Engineer: The target is the bifunctional protein PaaZ from Burkholderiales, and the site is a set of strands with their adjoining loops. The binder is a helical miniprotein of 78 residues.

Target: MSTPFDLDEHLGRRLYFEDLASGQCWESPRRTVTEADVVQFAGLSGDYNALHTDAVFAASHPFGQRAAHGMLTLAIASGLTTRMPVYRLMDGTRLALTELRCQWRKPVLIGDTIHVELSIGEKALSQKRPGTGRVTMLRTVKNQNGEIVVESEWTTLMKCRQEAK

Starting binder: SYSGMSSKEISDALSDKFSKGEPHAPATAALQKELVDRLEKETDPKIKVKYGAKLIIYLRNSGEKELSDRLQALFKKQ

Predicted structure:
């Protein structure tokens, strides 16, 4: 049984731990957060808080309308990151998300358009799992007005580049 | 003016400026410059990266090309 051909590995474009440098930056495409997204996430998560689901309640809230769940914004941001070409070159070399720190700076409302700016932060070889390292990726979410709505740090365990074994 | 603030506090103040949509305010520019100055003097590479990686995002959003180039040079020296 053959392993599927990986063009990016063949061309030497696959990114391993060593190929990332602290301070590198990239941007995702933009995405509008819709009512459908909020309804689907409420159903998925079970979080039917009125702020997300009751337009009458939300209209009188300081936000002025229904807001996305904070976790939905983070989930959409994660998906936006996967649409960066550089991030796809880490498919198969990203092993696990190990840590997430997140600060929600502003609400994201139905109709807002967001995108992610990613920066490579701290890197450290794993003493516990040889041949791997931890990379902290700073993922900042901005809205259509250029305001930062989420600041997060995602630590991912990644494979190191190795000789063919 | 910034002598009583840690690098963390300066970074947090910058976060506040950007969440309020103030990337071009004089105070934002001053905080960014101060943090770059500190990171240029910082000897601990972990601290440089911790605050520098976030500061790069801020500098790009302010259009601060000169400060951004200075900060990127610090990462290339590592």
């Amino acid at each position: 049984m053959s392993t599927p051909f990986d063009l990016d590995e063949h061309l030497g474009r696959r990114l391993y731990f060593e190929d990332l440098a602290s301070g590198q930056c990239w941007e995702s495409p933009r995405r509008t957060v819709t009512e459908a997204d909020v309804v689907q996430f409420a159903g998925l998560s079970g979080d039917y808080n009125a702020l997300h689901t009751d337009a009458v309640f939300a209209a009188s809230h300081p936000f002025g309308q229904r807001a996305a769940h904070g976790m939905l914004t983070l989930a959409i941001a994660s998906g936006l990151t996967t649409r960066m070409p550089v991030y796809r070159l880490m498919d198969g070399t990203r092993l696990a998300l190990t840590e997430l720190r997140c600060q929600w700076r502003k609400p994201v409302l139905i109709g807002d358009t967001i995108h992610v700016e990613l920066s490579i932060g701290e890197k450290a070889l794993s003493q516990k799992r040889p041949g791997t390292g931890r990379v902290t990726m700073l993922r900042t979410v901005k809205n259509q007005n250029g305001e930062i709505v989420v600041e997060s740090e995602w630590t991912t365990l990644m494979k190191c580049r190795q000789e063919a074994k | 003016s910034y002598s009583g603030m840690s690098s963390k506090e300066i970074s947090d103040a910058l976060s506040d400026k950007f969440s309020k949509g103030e990337p071009h305010a004089p105070a934002t520019a001053a905080l960014q410059k101060e943090l770059v100055d500190r990171l240029e003097k910082e000897t601990d590479p972990k601290i440089k990266v911790k605050y520098g990686a976030k500061l790069i995002i801020y500098l790009r959003n302010s259009g601060e090309k000169e400060l951004s180039d200075r900060l990127q040079a610090l990462f290339k020296k590592q």

Analyst: Binder helix 3 lies across the strands, with helices 1 and 4 reaching the loops. All structures and outcomes here are a model's predictions, plausible but untested by experiment.

Engineer: Call the best binder so far the template. What does S19→D/Y58→R, in helices 1 and 3, do to it?

Analyst: It is predicted to be very harmful, leaving no reliable placement. Y58 lies against target I148 and hydrogen-bonds to target E151, while S19 only grazes the loops. Either substitution could be responsible.

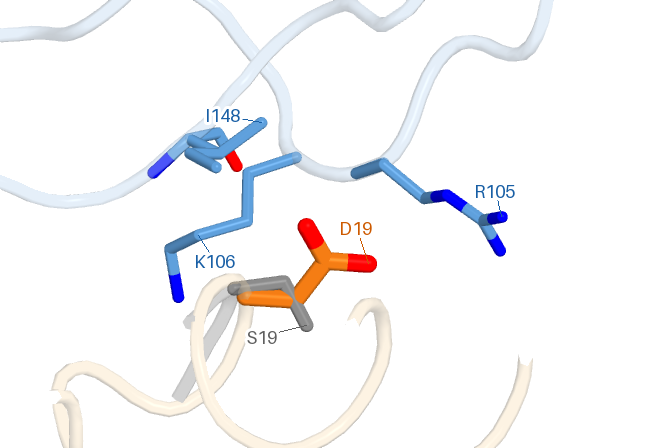
S19→D overlaid on the template's pose, with the old side chain gray, the new one orange, and target R105, K106 and I148 blue. These views use one predicted model apiece and draw its polar contacts as dashes; the text counts only contacts that most of the models share.

Engineer: And S19→Q alone?

Analyst: That is computed to be strongly unfavorable, again without a dependable pose. Serine skims target R105, K106, E147 and I148, so there may be little room for anything larger.

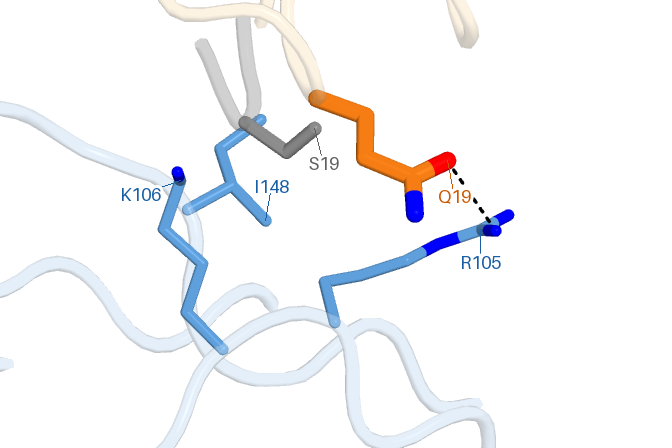
S19→Q beside target R105, K106 and I148.

Engineer: What about N61→T, in helix 3?

Analyst: This is predicted to be helpful and becomes the template. Asparagine hydrogen-bonds to target E117 and K142, whereas threonine keeps only the K142 bond. The contacts don't explain the gain.

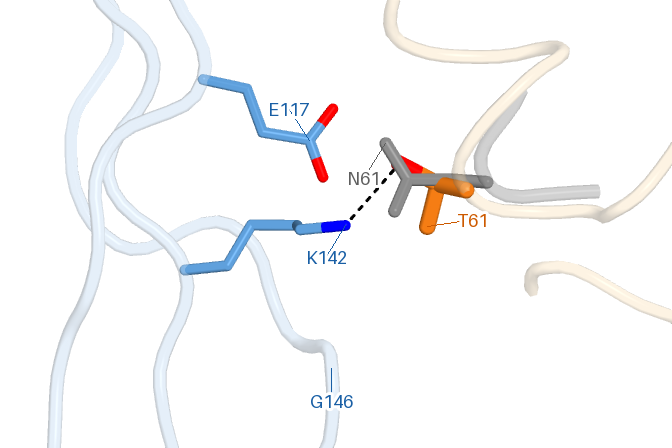
N61→T with target E117, K142 and G146.

Engineer: How does F18→Y, in helix 1, fare?

Analyst: It is computed to be unfavorable. Both residues rest on target I148 and bond to it backbone to backbone, and binder I57 even gains a backbone hydrogen bond to target K142. Perhaps the added hydroxyl suits this nonpolar spot poorly.

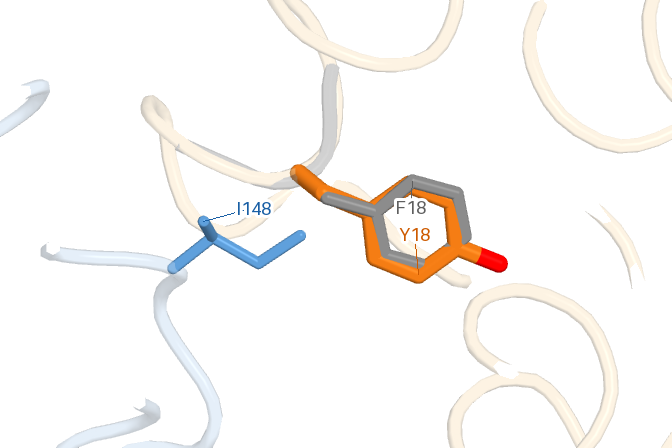
F18→Y against target I148.

Engineer: And S15→Q, in the same helix?

Analyst: The substitution is predicted to be harmful. Serine hydrogen-bonds to target R105 and E151; glutamine bonds to target Q103 and E151. Binder F18 loses its backbone bond to target I148, suggesting that the longer side chain displaces the helix.

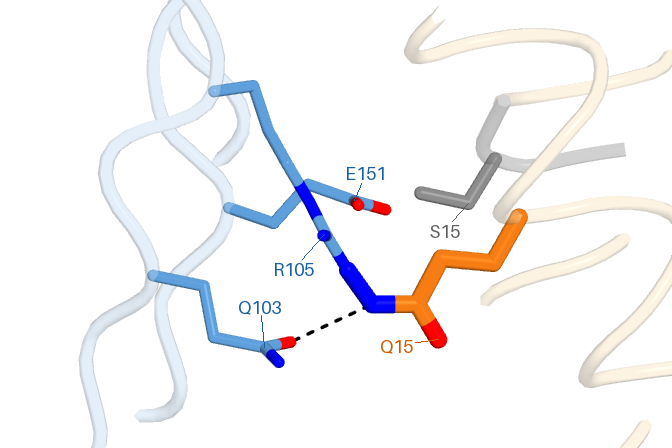
S15→Q with target Q103, R105 and E151.

Engineer: What comes of Q72→R, in helix 4?

Analyst: It is predicted to be harmless, and the template stays. Glutamine only brushes target G23 and arginine finds no lasting partner, so little seems at stake.

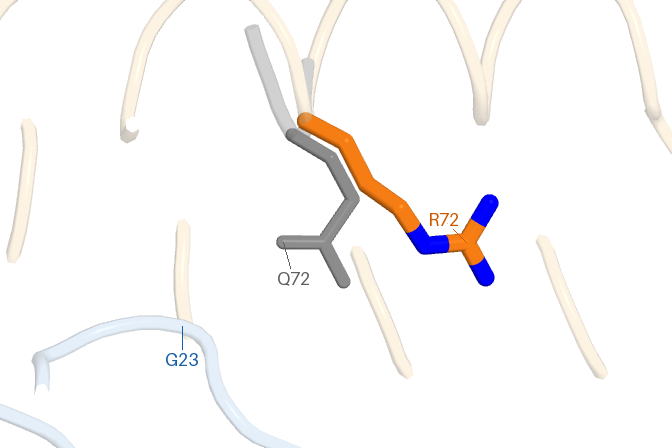
Q72→R near target G23.

Engineer: And V49→N, in helix 3?

Analyst: This trial is computed to be neutral, so valine remains. Valine sits against target S22, G121 and E122. Asparagine gives up G121 but hydrogen-bonds to S22, plausibly an even trade.

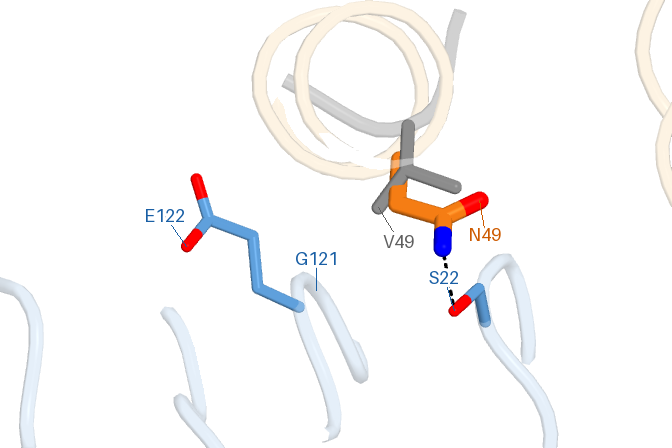
V49→N with target S22, G121 and E122.

Engineer: What about A53→T/R60→D/T61→Q, all in helix 3?

Analyst: Together they are predicted to be very harmful, and no convincing complex forms. In the template, A53 meets target S119 and L138, R60 leans on target C25, and T61 bonds to target K142. Threonine might crowd the strands, or aspartate repel nearby target glutamates, but the effects can't be separated.

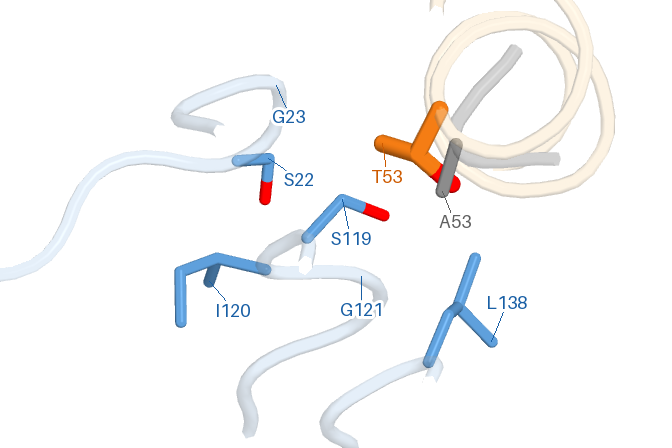
A53→T among target S119, G121 and L138.

Engineer: How about S15→P?

Analyst: Proline is computed to be highly unfavorable, with no trustworthy pose. It removes the hydroxyl available to target R105 and E151 and, lacking a backbone NH, probably distorts helix 1.

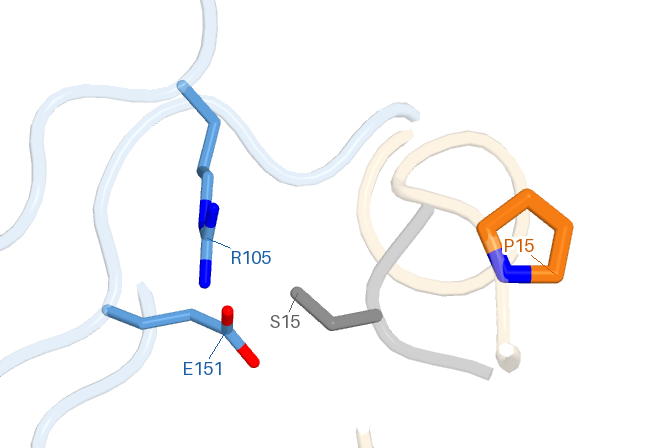
S15→P overlaid on the template's pose, near target R105 and E151.

Engineer: And K50→Y/F75→L, in helices 3 and 4?

Analyst: The pair is computed to be favorable and is carried forward. K50 hardly reaches target E122, whereas tyrosine lies against target E153 and hydrogen-bonds to it and to target R101. Leucine keeps phenylalanine's contacts with target S22 and G23. The new bonds may explain the gain, though neither substitution is tested alone.

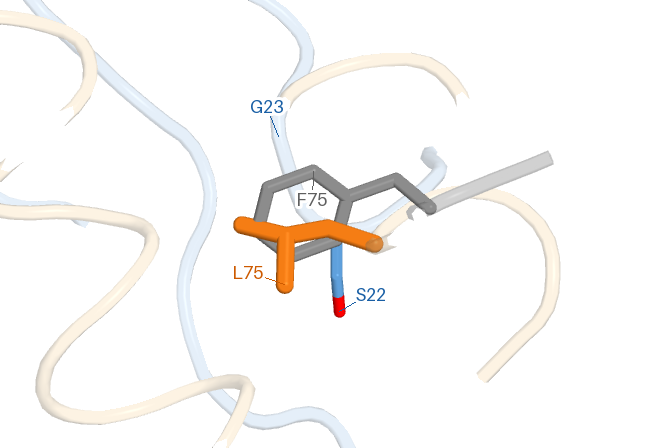
F75→L beside target S22 and G23.

Engineer: What does S6→T/F18→L/V49→I do?

Analyst: It is predicted to be helpful, and all three enter the template. Binder position 6, in a loop, makes no lasting contact either way. L18 preserves the packing and backbone bond with target I148, and I49 still covers target S22, G121 and E122. Elsewhere, binder R60 gains a salt bridge to target E117, while binder Y50 and Q72 lose hydrogen bonds to target R101 and G23, respectively. The helices may settle differently, but no single substitution can take the credit.

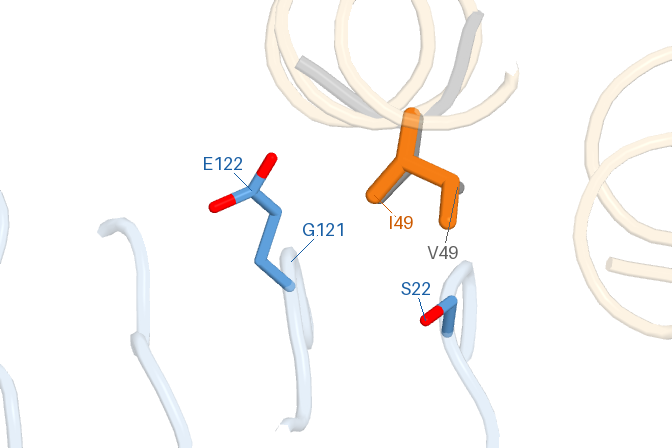
V49→I with target S22, G121 and E122.

Engineer: And I56→V/I57→V, in helix 3?

Analyst: Shortening both is predicted to be harmless, but isn't adopted. V56 still touches target G23 and C25, and V57 keeps target T140 while exchanging S119 for E117. Binder L75 loses its packing as Q72 regains its bond to target G23, changes that may offset each other.

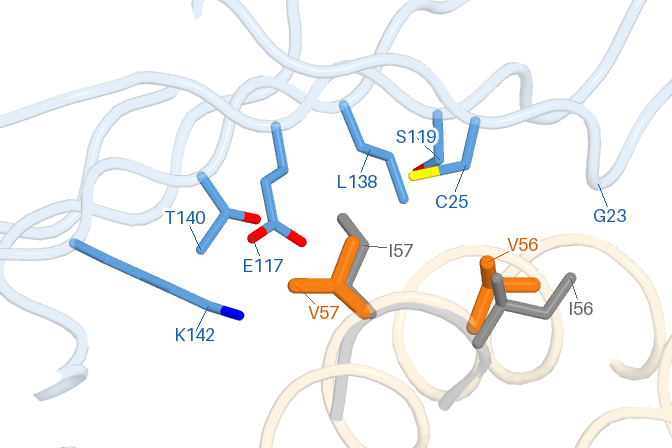
I56→V/I57→V facing target G23, C25, E117, S119 and T140.

Engineer: What about I49→M/R60→E/L75→F?

Analyst: This is computed to be strongly unfavorable, and the binder's placement becomes uncertain. R60 forms salt bridges with target E27 and E117, which glutamate would probably repel. The other two substitutions alter side chains that lie against target S22 and could contribute.

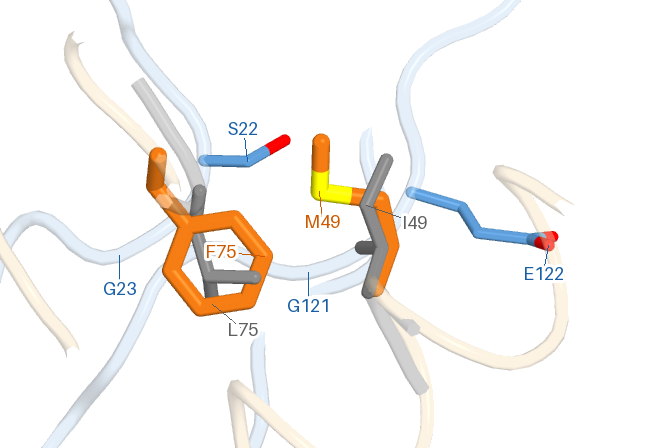
I49→M/L75→F overlaid on the template's pose, with target S22, G23, G121 and E122.

Engineer: How does D37→E/I57→V/K76→A fare?

Analyst: It is computed to be neutral, leaving the template unchanged. Binder position 37, in helix 2, stays out of the interface, and V57 again swaps target S119 for E117. In helix 4, K76 grazes target A21 and S22, while alanine makes a backbone bond to S22, with no evident net benefit.

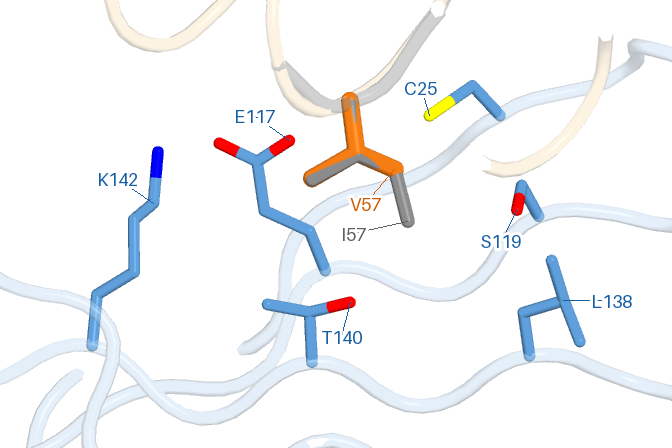
I57→V with target E117, S119 and T140.

Engineer: And L18→Y/R60→K/K76→A?

Analyst: That combination is predicted to be very harmful. Lysine still rests on target C25 but loses both salt bridges, so positive charge alone may not suffice. Y18 keeps the contacts with target I148, though its hydroxyl may again be a liability. A76 has no stable partner, and binder Y58 and L75 lose packing against target E151 and S22, respectively.

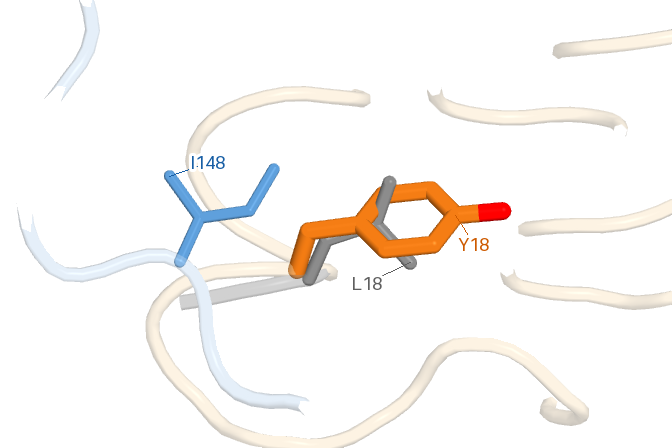
L18→Y against target I148.

Engineer: What about K54→A/I56→E/T61→R, in helix 3?

Analyst: These are computed to be highly unfavorable, with no credible docking. In the template, K54 lies on target L138, I56 on target G23 and C25, and T61 bonds to target K142. Lost packing, a charge on a nonpolar patch and arginine beside a lysine are all possible causes.

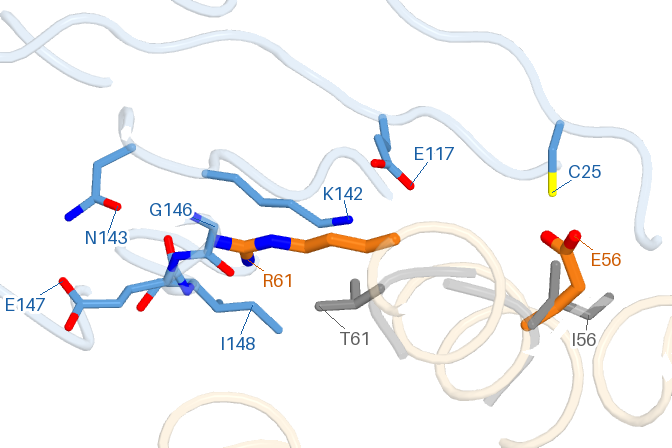
I56→E/T61→R overlaid on the template's pose, near target C25, E117 and K142.

Engineer: And A53→V/Y58→F/R60→E?

Analyst: The trio is predicted to be very harmful, and no pose is reliable. Valine adds bulk by target S119 and L138, phenylalanine lacks the hydroxyl for target E151, and glutamate faces acidic target E27 and E117. Every trial with an acid at binder position 60 fares badly, though always alongside other substitutions.

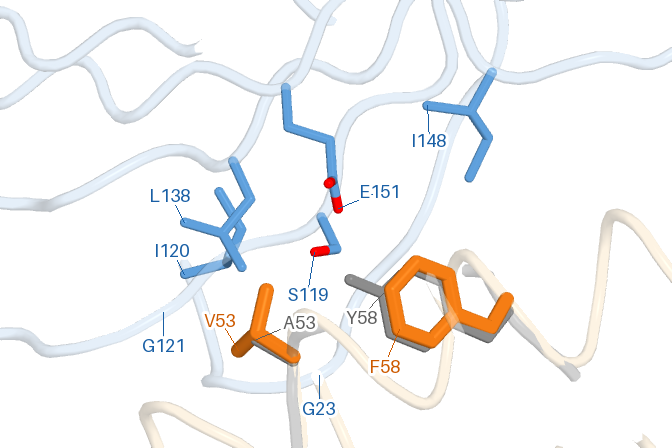
A53→V/Y58→F overlaid on the template's pose, with target S119, L138, I148 and E151.

Engineer: Which design comes out best overall?

Analyst: The one carrying S6→T/F18→L/V49→I/K50→Y/N61→T/F75→L. It is computed to be far more favorable than the start, with a confidently predicted interface.

Its sequence: SYSGMTSKEISDALSDKLSKGEPHAPATAALQKELVDRLEKETDPKIKIYYGAKLIIYLRTSGEKELSDRLQALLKKQ

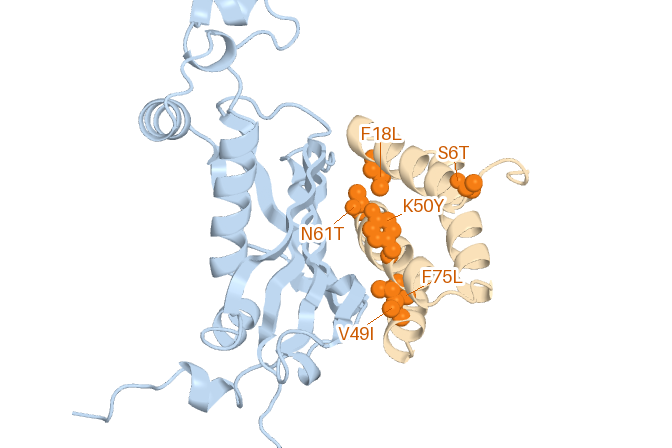
The final complex, with the target pale blue, the binder pale orange and side chains that differ from the start as orange spheres.

Engineer: So what does this target want from a binder?

Analyst: The predictions favor a helix 3 that lays nonpolar side chains on the strands: I49, a small A53, and isoleucine or valine at 56 and 57, with K54 also resting on target L138. Polar groups around them meet the target's charges. Binder Y50 and Y58 bond to target E153 and E151, T61 to target K142, and R60 to target E27 and E117. On the flanks, the favored binder has serines at 15 and 19, L18 against target I148 with its backbone bond intact, and L75 on target S22 and G23.

Single substitutions argue against glutamine at binder position 15 or 19, proline at 15 and tyrosine at 18. Combined ones suggest, less certainly, avoiding extra bulk at 53, an acid at 56, and the loss of R60, above all to an acid.